Client: My target is an mRNA interferase: MPEYKRGDVWLANLNPVTGSEQGRTRPVIIIQNEIANEYSPVVIIAAMTTTVGSQKYPTEVHVSAPEGGLRRDSVILLNQIRTIDKKRLIERWGRLSPKTMKKLDEALKISLGLVPL

My starting nanobody is: DVQLVESGGGLVQPGGSLRLSCAASGRITSSNPMGWFRQAPGKEREFVVAIYGSGSTDDAVSLEGRFTISRDNAKNTVYLQINSLRPEDTAVYYCASSRDPDDDYALFDIDYDYWGQGTLVTVSS

Modelled complex:
């Protein structure tokens, strides 16, 4: 069985979509706890984009290639969280550094309203 | 409506080079991802290269950098330069485009909305 770990970067198929849902095939970051990673048929992920946005958004984490196996500099969007079936995961590209994961954790808390801006 | 028209296919010798062209029309502009796929006889269609609105590119690692994509924005045309041709490169080459004008990855045929008819490249053995 494939091993799924928090901080792993996976290429995922997010199609098909309806309406304003983010689709296509794209890299995602596993943000789910390790117990659920092992036993659940689903995984919680955050989407990534290569469209560079403003650095003013506290829910965004910038990652430079080649970290995580990325081919291009990317932005993790902690306001774009989905629960997806593990079957949507195509290929593991790598894993984010502990430093990047600390930034991701803070952005996630902000996105979910667990800490004040 | 969108049309993608490939040209430049033909018979070539091993070790040679070839440039394919894909002229785009309709709503497709230089901001839309465009790419090349190929399908050898009896095989699944496979990704070759892509170019995005920013000018960034991706290529299939298995092709060892022998395939290069470029774009002429004035002509709304993308090119596939194929170098060091080998008999296994014999295939129908397809041009494709995404309707979404962005820089996000487009590495699979499901990421593309519009397809050309294809152009045959034959590399003699």
């Amino acid at each position: 069985m494939p091993e799924y770990k928090r901080g792993d970067v996976w290429l995922a198929n997010l199609n098909p979509v309806t309406g304003s849902e983010q689709g296509r095939t794209r890299p995602v970051i596993i943000i789910q706890n390790e117990i659920a990673n092992e036993y659940s048929p689903v995984v919680i992920i955050a989407a990534m984009t290569t469209t560079v946005g403003s650095q003013k958004y506290p829910t965004e984490v910038h990652v430079s290639a080649p970290e995580g196996g990325l081919r291009r500099d990317s932005v993790i969007l902690l306001n774009q969280i989905r629960t997806i079936d593990k079957k949507r995961l195509i290929e593991r590209w790598g894993r984010l550094s502990p430093k990047t994961m600390k930034k991701l954790d803070e952005a996630l808390k902000i996105s979910l309203g667990l800490v004040p801006l | 409506d969108v049309q993608l028209v490939e040209s430049g296919g033909g018979l070539v010798q091993p070790g040679g080079s070839l440039r394919l062209s894909c002229a785009a029309s309709g709503r497709i502009t230089s901001s839309n991802p465009m790419g090349w796929f190929r399908q050898a006889p009896g095989k699944e269609r496979e990704f070759v290269v892509a170019i995005y609105g920013s000018g960034s590119t991706d290529d299939a690692v298995s092709l060892e950098g022998r395939f290069t994509i470029s774009r002429d924005n004035a002509k709304n045309t993308v090119y596939l330069q194929i170098n060091s041709l080998r008999p296994e490169d014999t295939a129908v080459y397809y041009c494709a485009s995404s309707r979404d004008p962005d820089d996000d990855y487009a590495l699979f045929d499901i990421d593309y909305d519009y397809w050309g008819q294809g152009t045959l490249v034959t590399v003699s053995s």

How does it sit?

Consultant: All structures and binding outcomes here are computed predictions, with no assay behind them. Numbering runs sequentially along each chain. The binder's CDR3 lays D104 and Y105 against target R24, R26, P27, T49 and T50, while its L107 and F108 reach target W93 and L11. CDR2 faces target R71 and R72. This design is our first baseline.

Client: Binder Y105 rests against target P27, T50, R71, R72 and W93. Does Y105K raise, lower or preserve binding?

Consultant: It lowers predicted binding sharply, and no reliable pose emerges. Lysine probably cannot replace the ring's packing, and it brings positive charge near arginines.

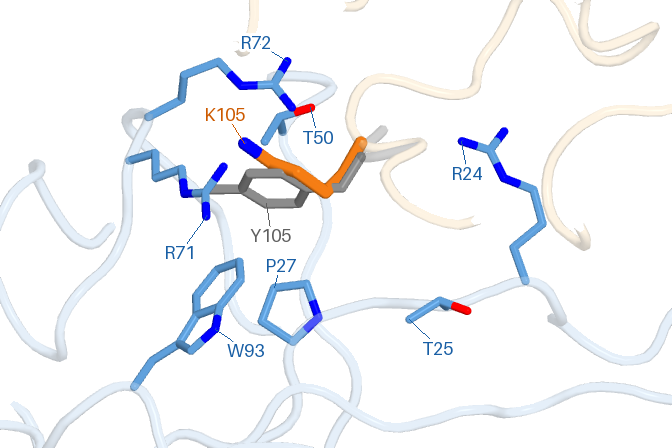
Y105K overlaid on the baseline pose, with the old side chain gray, the new orange, and target residues including P27, R72 and W93 blue. Dashes in these pictures mark polar contacts in a single prediction; only those that persist from model to model count as bonds in the text.

Client: Binder D58 forms salt bridges with target R71 and R72. What's D58P likely to do?

Consultant: Likely diminish binding greatly. The nanobody's placement becomes uncertain, perhaps because proline distorts the CDR2 backbone.

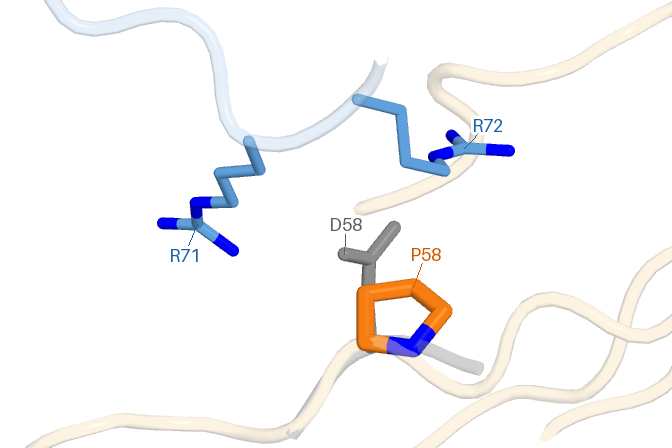
D58P overlaid on the baseline pose beside target R71 and R72.

Client: Binder D104 pairs with target R26 and hydrogen-bonds to T49 and T50, beside the Y105 ring. Would you keep D104Y/Y105D or drop it?

Consultant: Drop it; predicted binding suffers badly, with no dependable pose. Acid and ring seem not to be interchangeable, though their effects aren't separated.

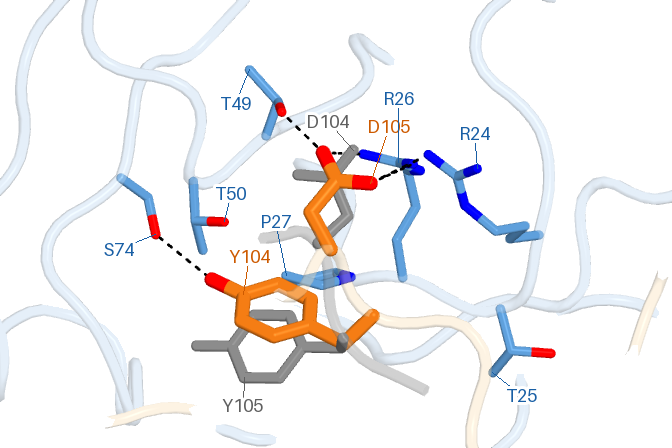
D104Y/Y105D near target R26, P27, T49 and T50.

Client: Binder D111 hydrogen-bonds to target T25. Changing it along with that same pair, how would you rate D104G/Y105K/D111L for affinity?

Consultant: Strongly negative, most likely. No convincing complex forms. Y105K is damaging alone, so this says little about the other substitutions.

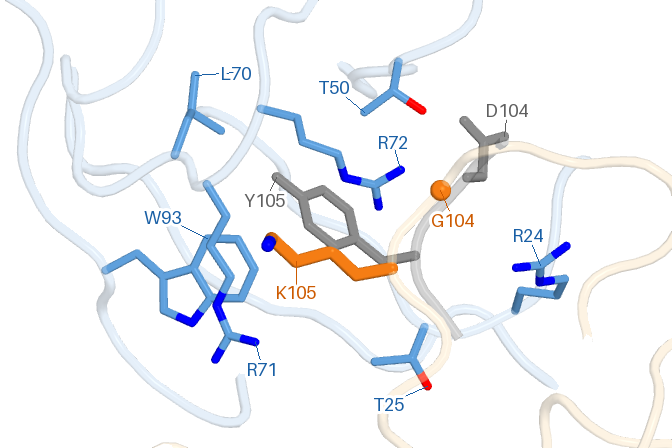
D104G/Y105K overlaid on the baseline pose near target R24, T50 and R72.

Client: Binder F108 touches target L11, T25 and I90. In which direction does F108S push binding?

Consultant: Upward in the prediction, making this the baseline. Serine touches only target T25. Elsewhere, binder S56, D59 and V61 gain contacts with target R72, R71 and W93 respectively, while some earlier bonds to R71 and T25 disappear. Removing the bulky ring may let the nanobody settle differently.

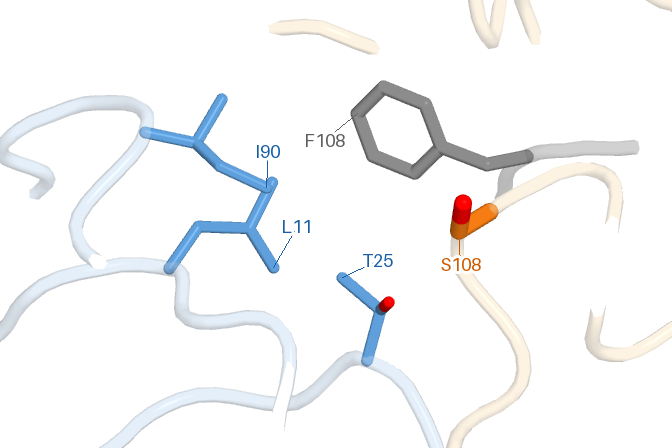
F108S beside target L11, T25 and I90.

Client: Binder D58 now pairs only with target R72. Does D58Q raise, lower or preserve binding?

Consultant: It raises predicted binding and joins the baseline. Glutamine gives up the salt bridge and lies against target R71. With binder D59 already pairing with that arginine, a neutral neighbor may fit better.

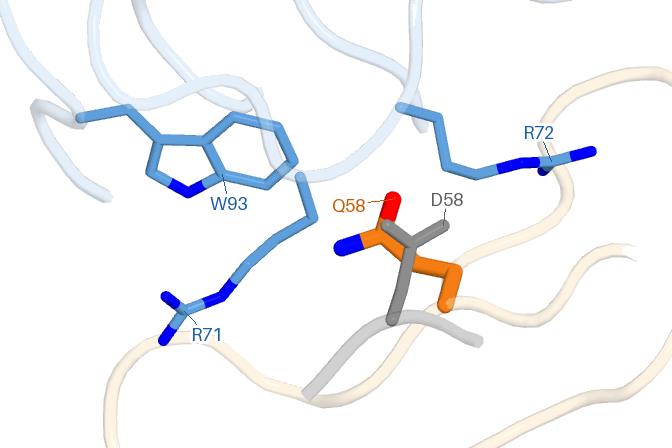
D58Q near target R71, R72 and W93.

Client: Binder T57 grazes target R72, and binder P101 has no lasting contact. Binder D103 bonds through its backbone to target T50 and R72, also forming a salt bridge with the latter. What's T57V/P101D/D103E likely to do?

Consultant: Likely enhance binding, so all three carry forward. Their own contacts hardly change, but binder D100 gains a salt bridge and D104 a backbone hydrogen bond, both with target R24. The loop may be adjusting, though no single substitution can take credit.

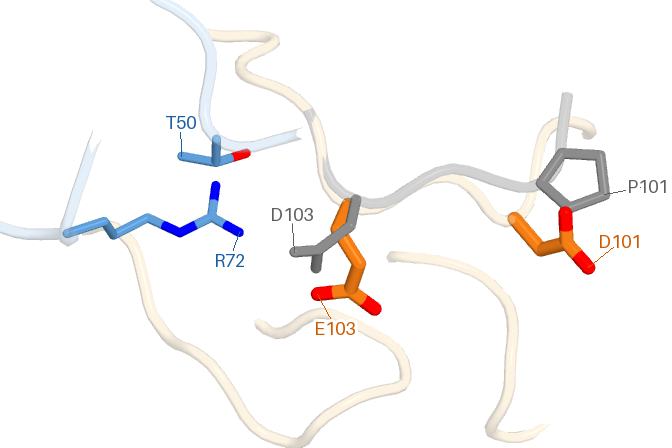
P101D/D103E with target T50 and R72.

Client: Binder D102 also pairs with target R24. Would you keep D102E?

Consultant: Drop it; modelled binding suffers. The salt bridge survives, but binder D104 loses its backbone bond to R24. The longer side chain may nudge the loop out of place.

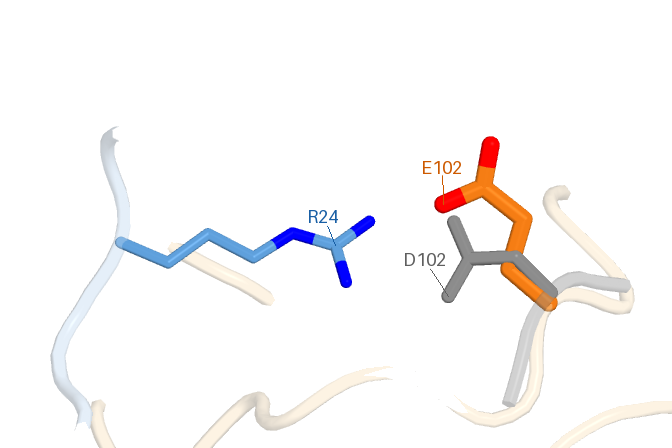
D102E beside target R24.

Client: Binder L107 nestles against target L11, T25 and W93, with a backbone hydrogen bond to T25. Rate L107D for affinity.

Consultant: Very negative, most likely, with no trustworthy pose. Burying a charge against this largely hydrophobic patch is probably costly.

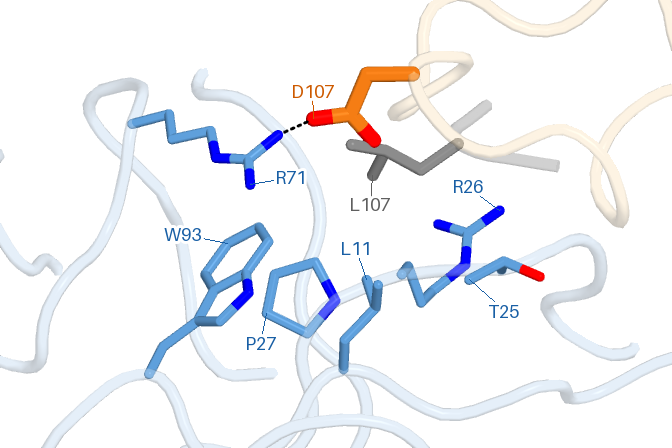
L107D near target L11, T25 and W93.

Client: Binder S56 hydrogen-bonds to target R72, and binder I110 brushes target N15. Which way does S56D/I110T push binding?

Consultant: Upward, as computed, and this variant becomes the baseline. D56 forms a salt bridge with R72, which also gains a hydrogen bond from binder Y52 and packing from Y105. T110 still only brushes N15. The new charge pair is a plausible cause, but it isn't isolated.

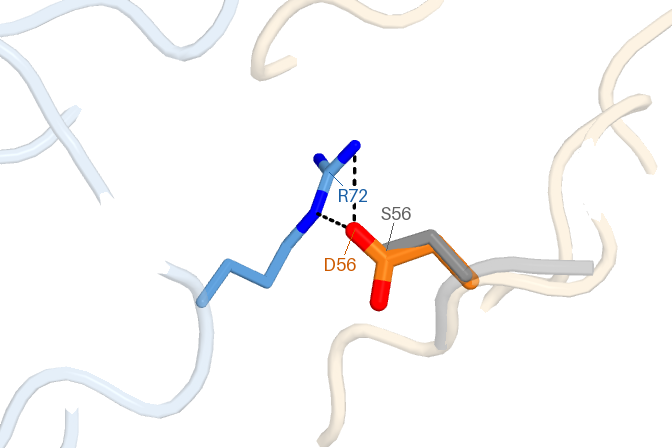
S56D beside target R72.

Client: Binder D104 holds target R26, T49 and T50, while binder S108 touches target T25. Does D104G/S108G raise, lower or preserve binding?

Consultant: It lowers predicted binding. Both glycines make only glancing contact, and binder Y52 and Y105 lose hydrogen bonds. New packing by binder E103 and A106 apparently cannot make up for the missing interactions.

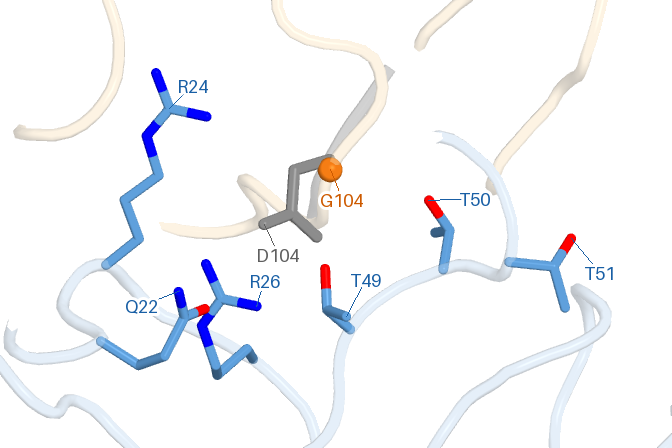
D104G near target R26, T49 and T50.

Client: Binder D100 pairs with target R24. Changing it alongside those same two positions, what's D100E/D104K/S108Y likely to do?

Consultant: Likely diminish binding severely. No clear pose remains. Lysine facing target R26 could be repelled, and tyrosine restores bulk at binder position 108, but the blame can't be divided.

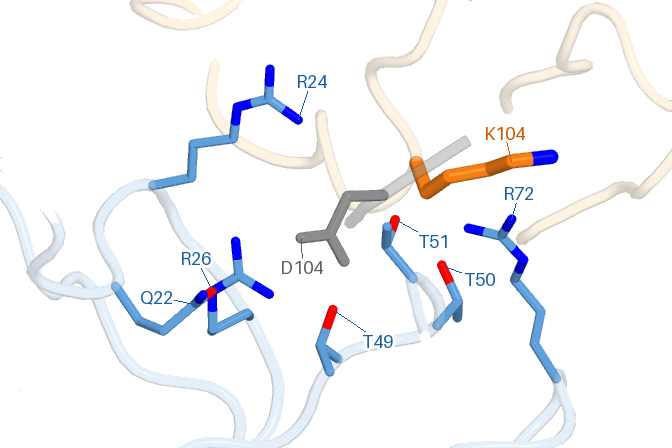
D104K overlaid on the baseline pose near target R24, R26 and T49.

Client: Binder L107 covers the hydrophobic patch, and D111 now contacts target N15, R24 and T25. Keep L107E/D111Y or drop it?

Consultant: Drop it; expected binding falls steeply, and the docking is unresolved. Another acid at 107 echoes L107D, although losing the aspartate's hydrogen bonds may contribute.

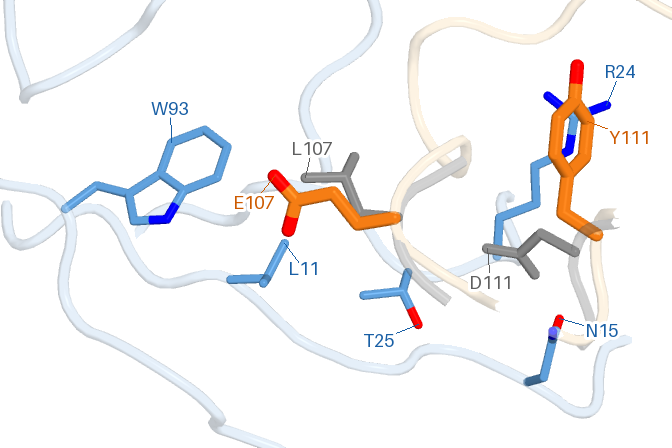
L107E/D111Y overlaid on the baseline pose near target L11, N15, T25 and W93.

Client: Binder D59 pairs with target R71, and binder D111 has the contacts just described. Rate D59E/D111W for affinity.

Consultant: Heavily negative, most likely, without a credible pose. Tryptophan may be too large for the polar site around target N15 and T25, or glutamate may misalign the R71 pairing.

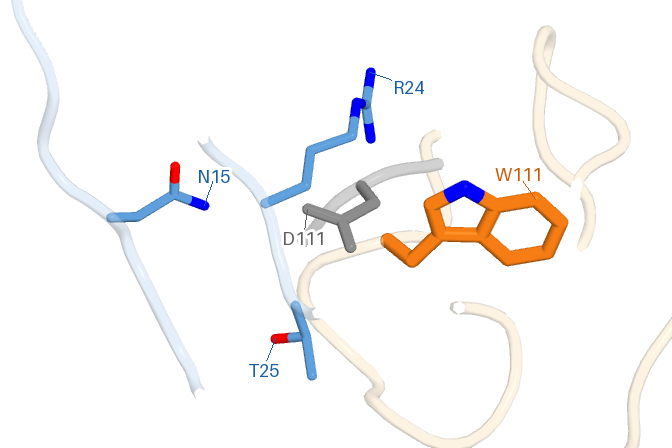
D111W beside target N15, R24 and T25.

Client: Binder Q58 now lies against target R71 and R72. In which direction does the reversal Q58D push binding?

Consultant: Far downward, by prediction. Aspartate regains the R72 salt bridge, but binder V61 loses target R71, and binder D104 loses contacts with target T49 and T50. An acid between binder D56 and D59 may crowd negative charges and shift the whole interface.

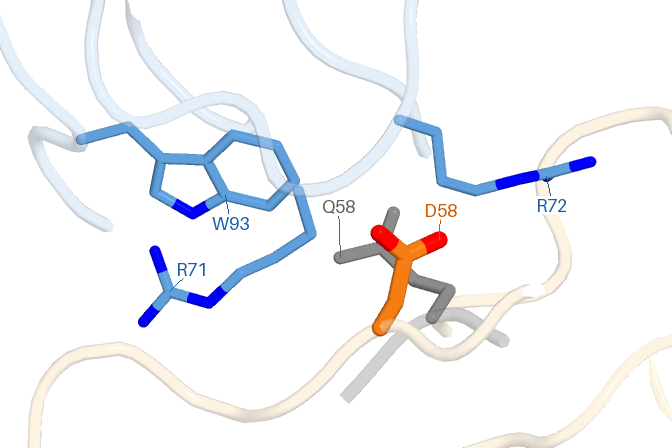
Q58D near target R71, R72 and W93.

Client: Binder Y52 leans on target R72 and hydrogen-bonds to it. Does Y52I raise, lower or preserve binding?

Consultant: It lowers modelled binding. Isoleucine still touches R72 but lacks the hydrogen bond, and binder D104, Y105 and L107 each lose some packing. Tyrosine may hold the arginine where both loops can use it.

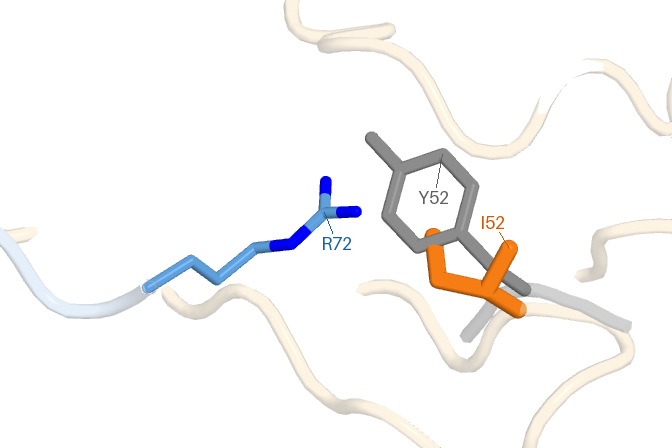
Y52I beside target R72.

Client: Binder Y105 now sits among target R26, P27, T49, T50 and R72, bonding to R24 and S74. Binder D59 and S108 meet target R71 and T25. What's D59L/Y105W/S108V likely to do?

Consultant: Likely diminish binding greatly, leaving no settled pose. Leucine cannot form the salt bridge, and tryptophan may overfill the tyrosine's site, but any of the three could contribute.

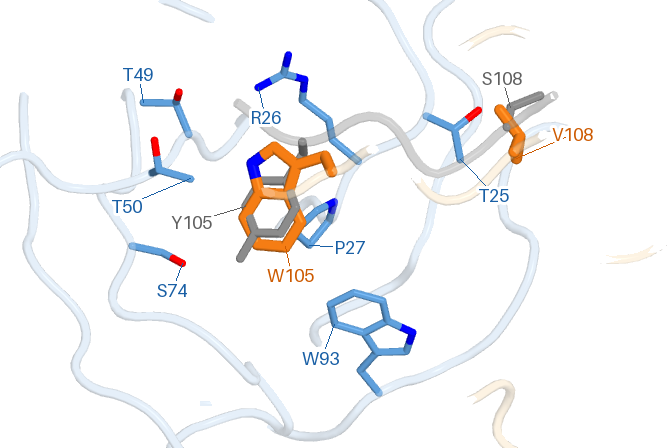
Y105W/S108V near target T25, P27, T49 and S74.

Client: Binder D56 pairs with target R72, binder Q58 touches R71 and R72, and binder L107 covers target L11, T25 and W93. Would you keep D56S/Q58D/L107F?

Consultant: Drop it; predicted binding suffers heavily. Phenylalanine covers the same patch but loses the backbone bond to T25. The R72 salt bridge moves from binder position 56 to 58, and the one with target R24 from 102 to 104. Q58D alone is very damaging, so phenylalanine's own effect is unclear.

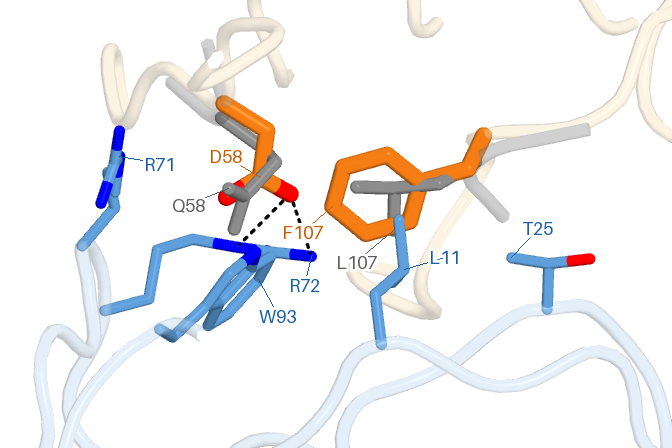
Q58D/L107F near target L11, T25, R71, R72 and W93.

Client: Which design comes out best overall?

Consultant: The one carrying S56D/T57V/D58Q/P101D/D103E/F108S/I110T, predicted to bind far better than the start, with a confidently modelled interface.

Its sequence is: DVQLVESGGGLVQPGGSLRLSCAASGRITSSNPMGWFRQAPGKEREFVVAIYGSGDVQDAVSLEGRFTISRDNAKNTVYLQINSLRPEDTAVYYCASSRDDDEDYALSDTDYDYWGQGTLVTVSS

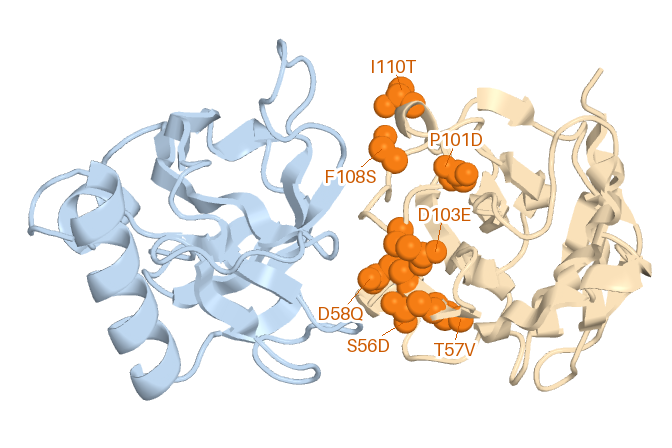
The final complex, with the target pale blue, the binder pale orange and side chains that differ from the start as orange spheres.

Client: So what does this target want from a binder?

Consultant: The predictions favor well-placed acids facing its arginines: binder D56 at target R72, D59 at R71, D100 and D102 at R24, and D104 at R26. They also favor the binder's tyrosines at 52 and 105, which both pack and hydrogen-bond, and leucine at 107 against target L11 and W93. Small, polar serine suits binder position 108, and neutral glutamine suits 58.

They disfavor proline or aspartate at 58, isoleucine at 52, a longer acid at 102, lysine at 105 and acids at 107. Binder D104 and D111 look worth preserving, though that evidence comes only from combined substitutions. An extra salt bridge appears to help only when the surrounding contacts survive.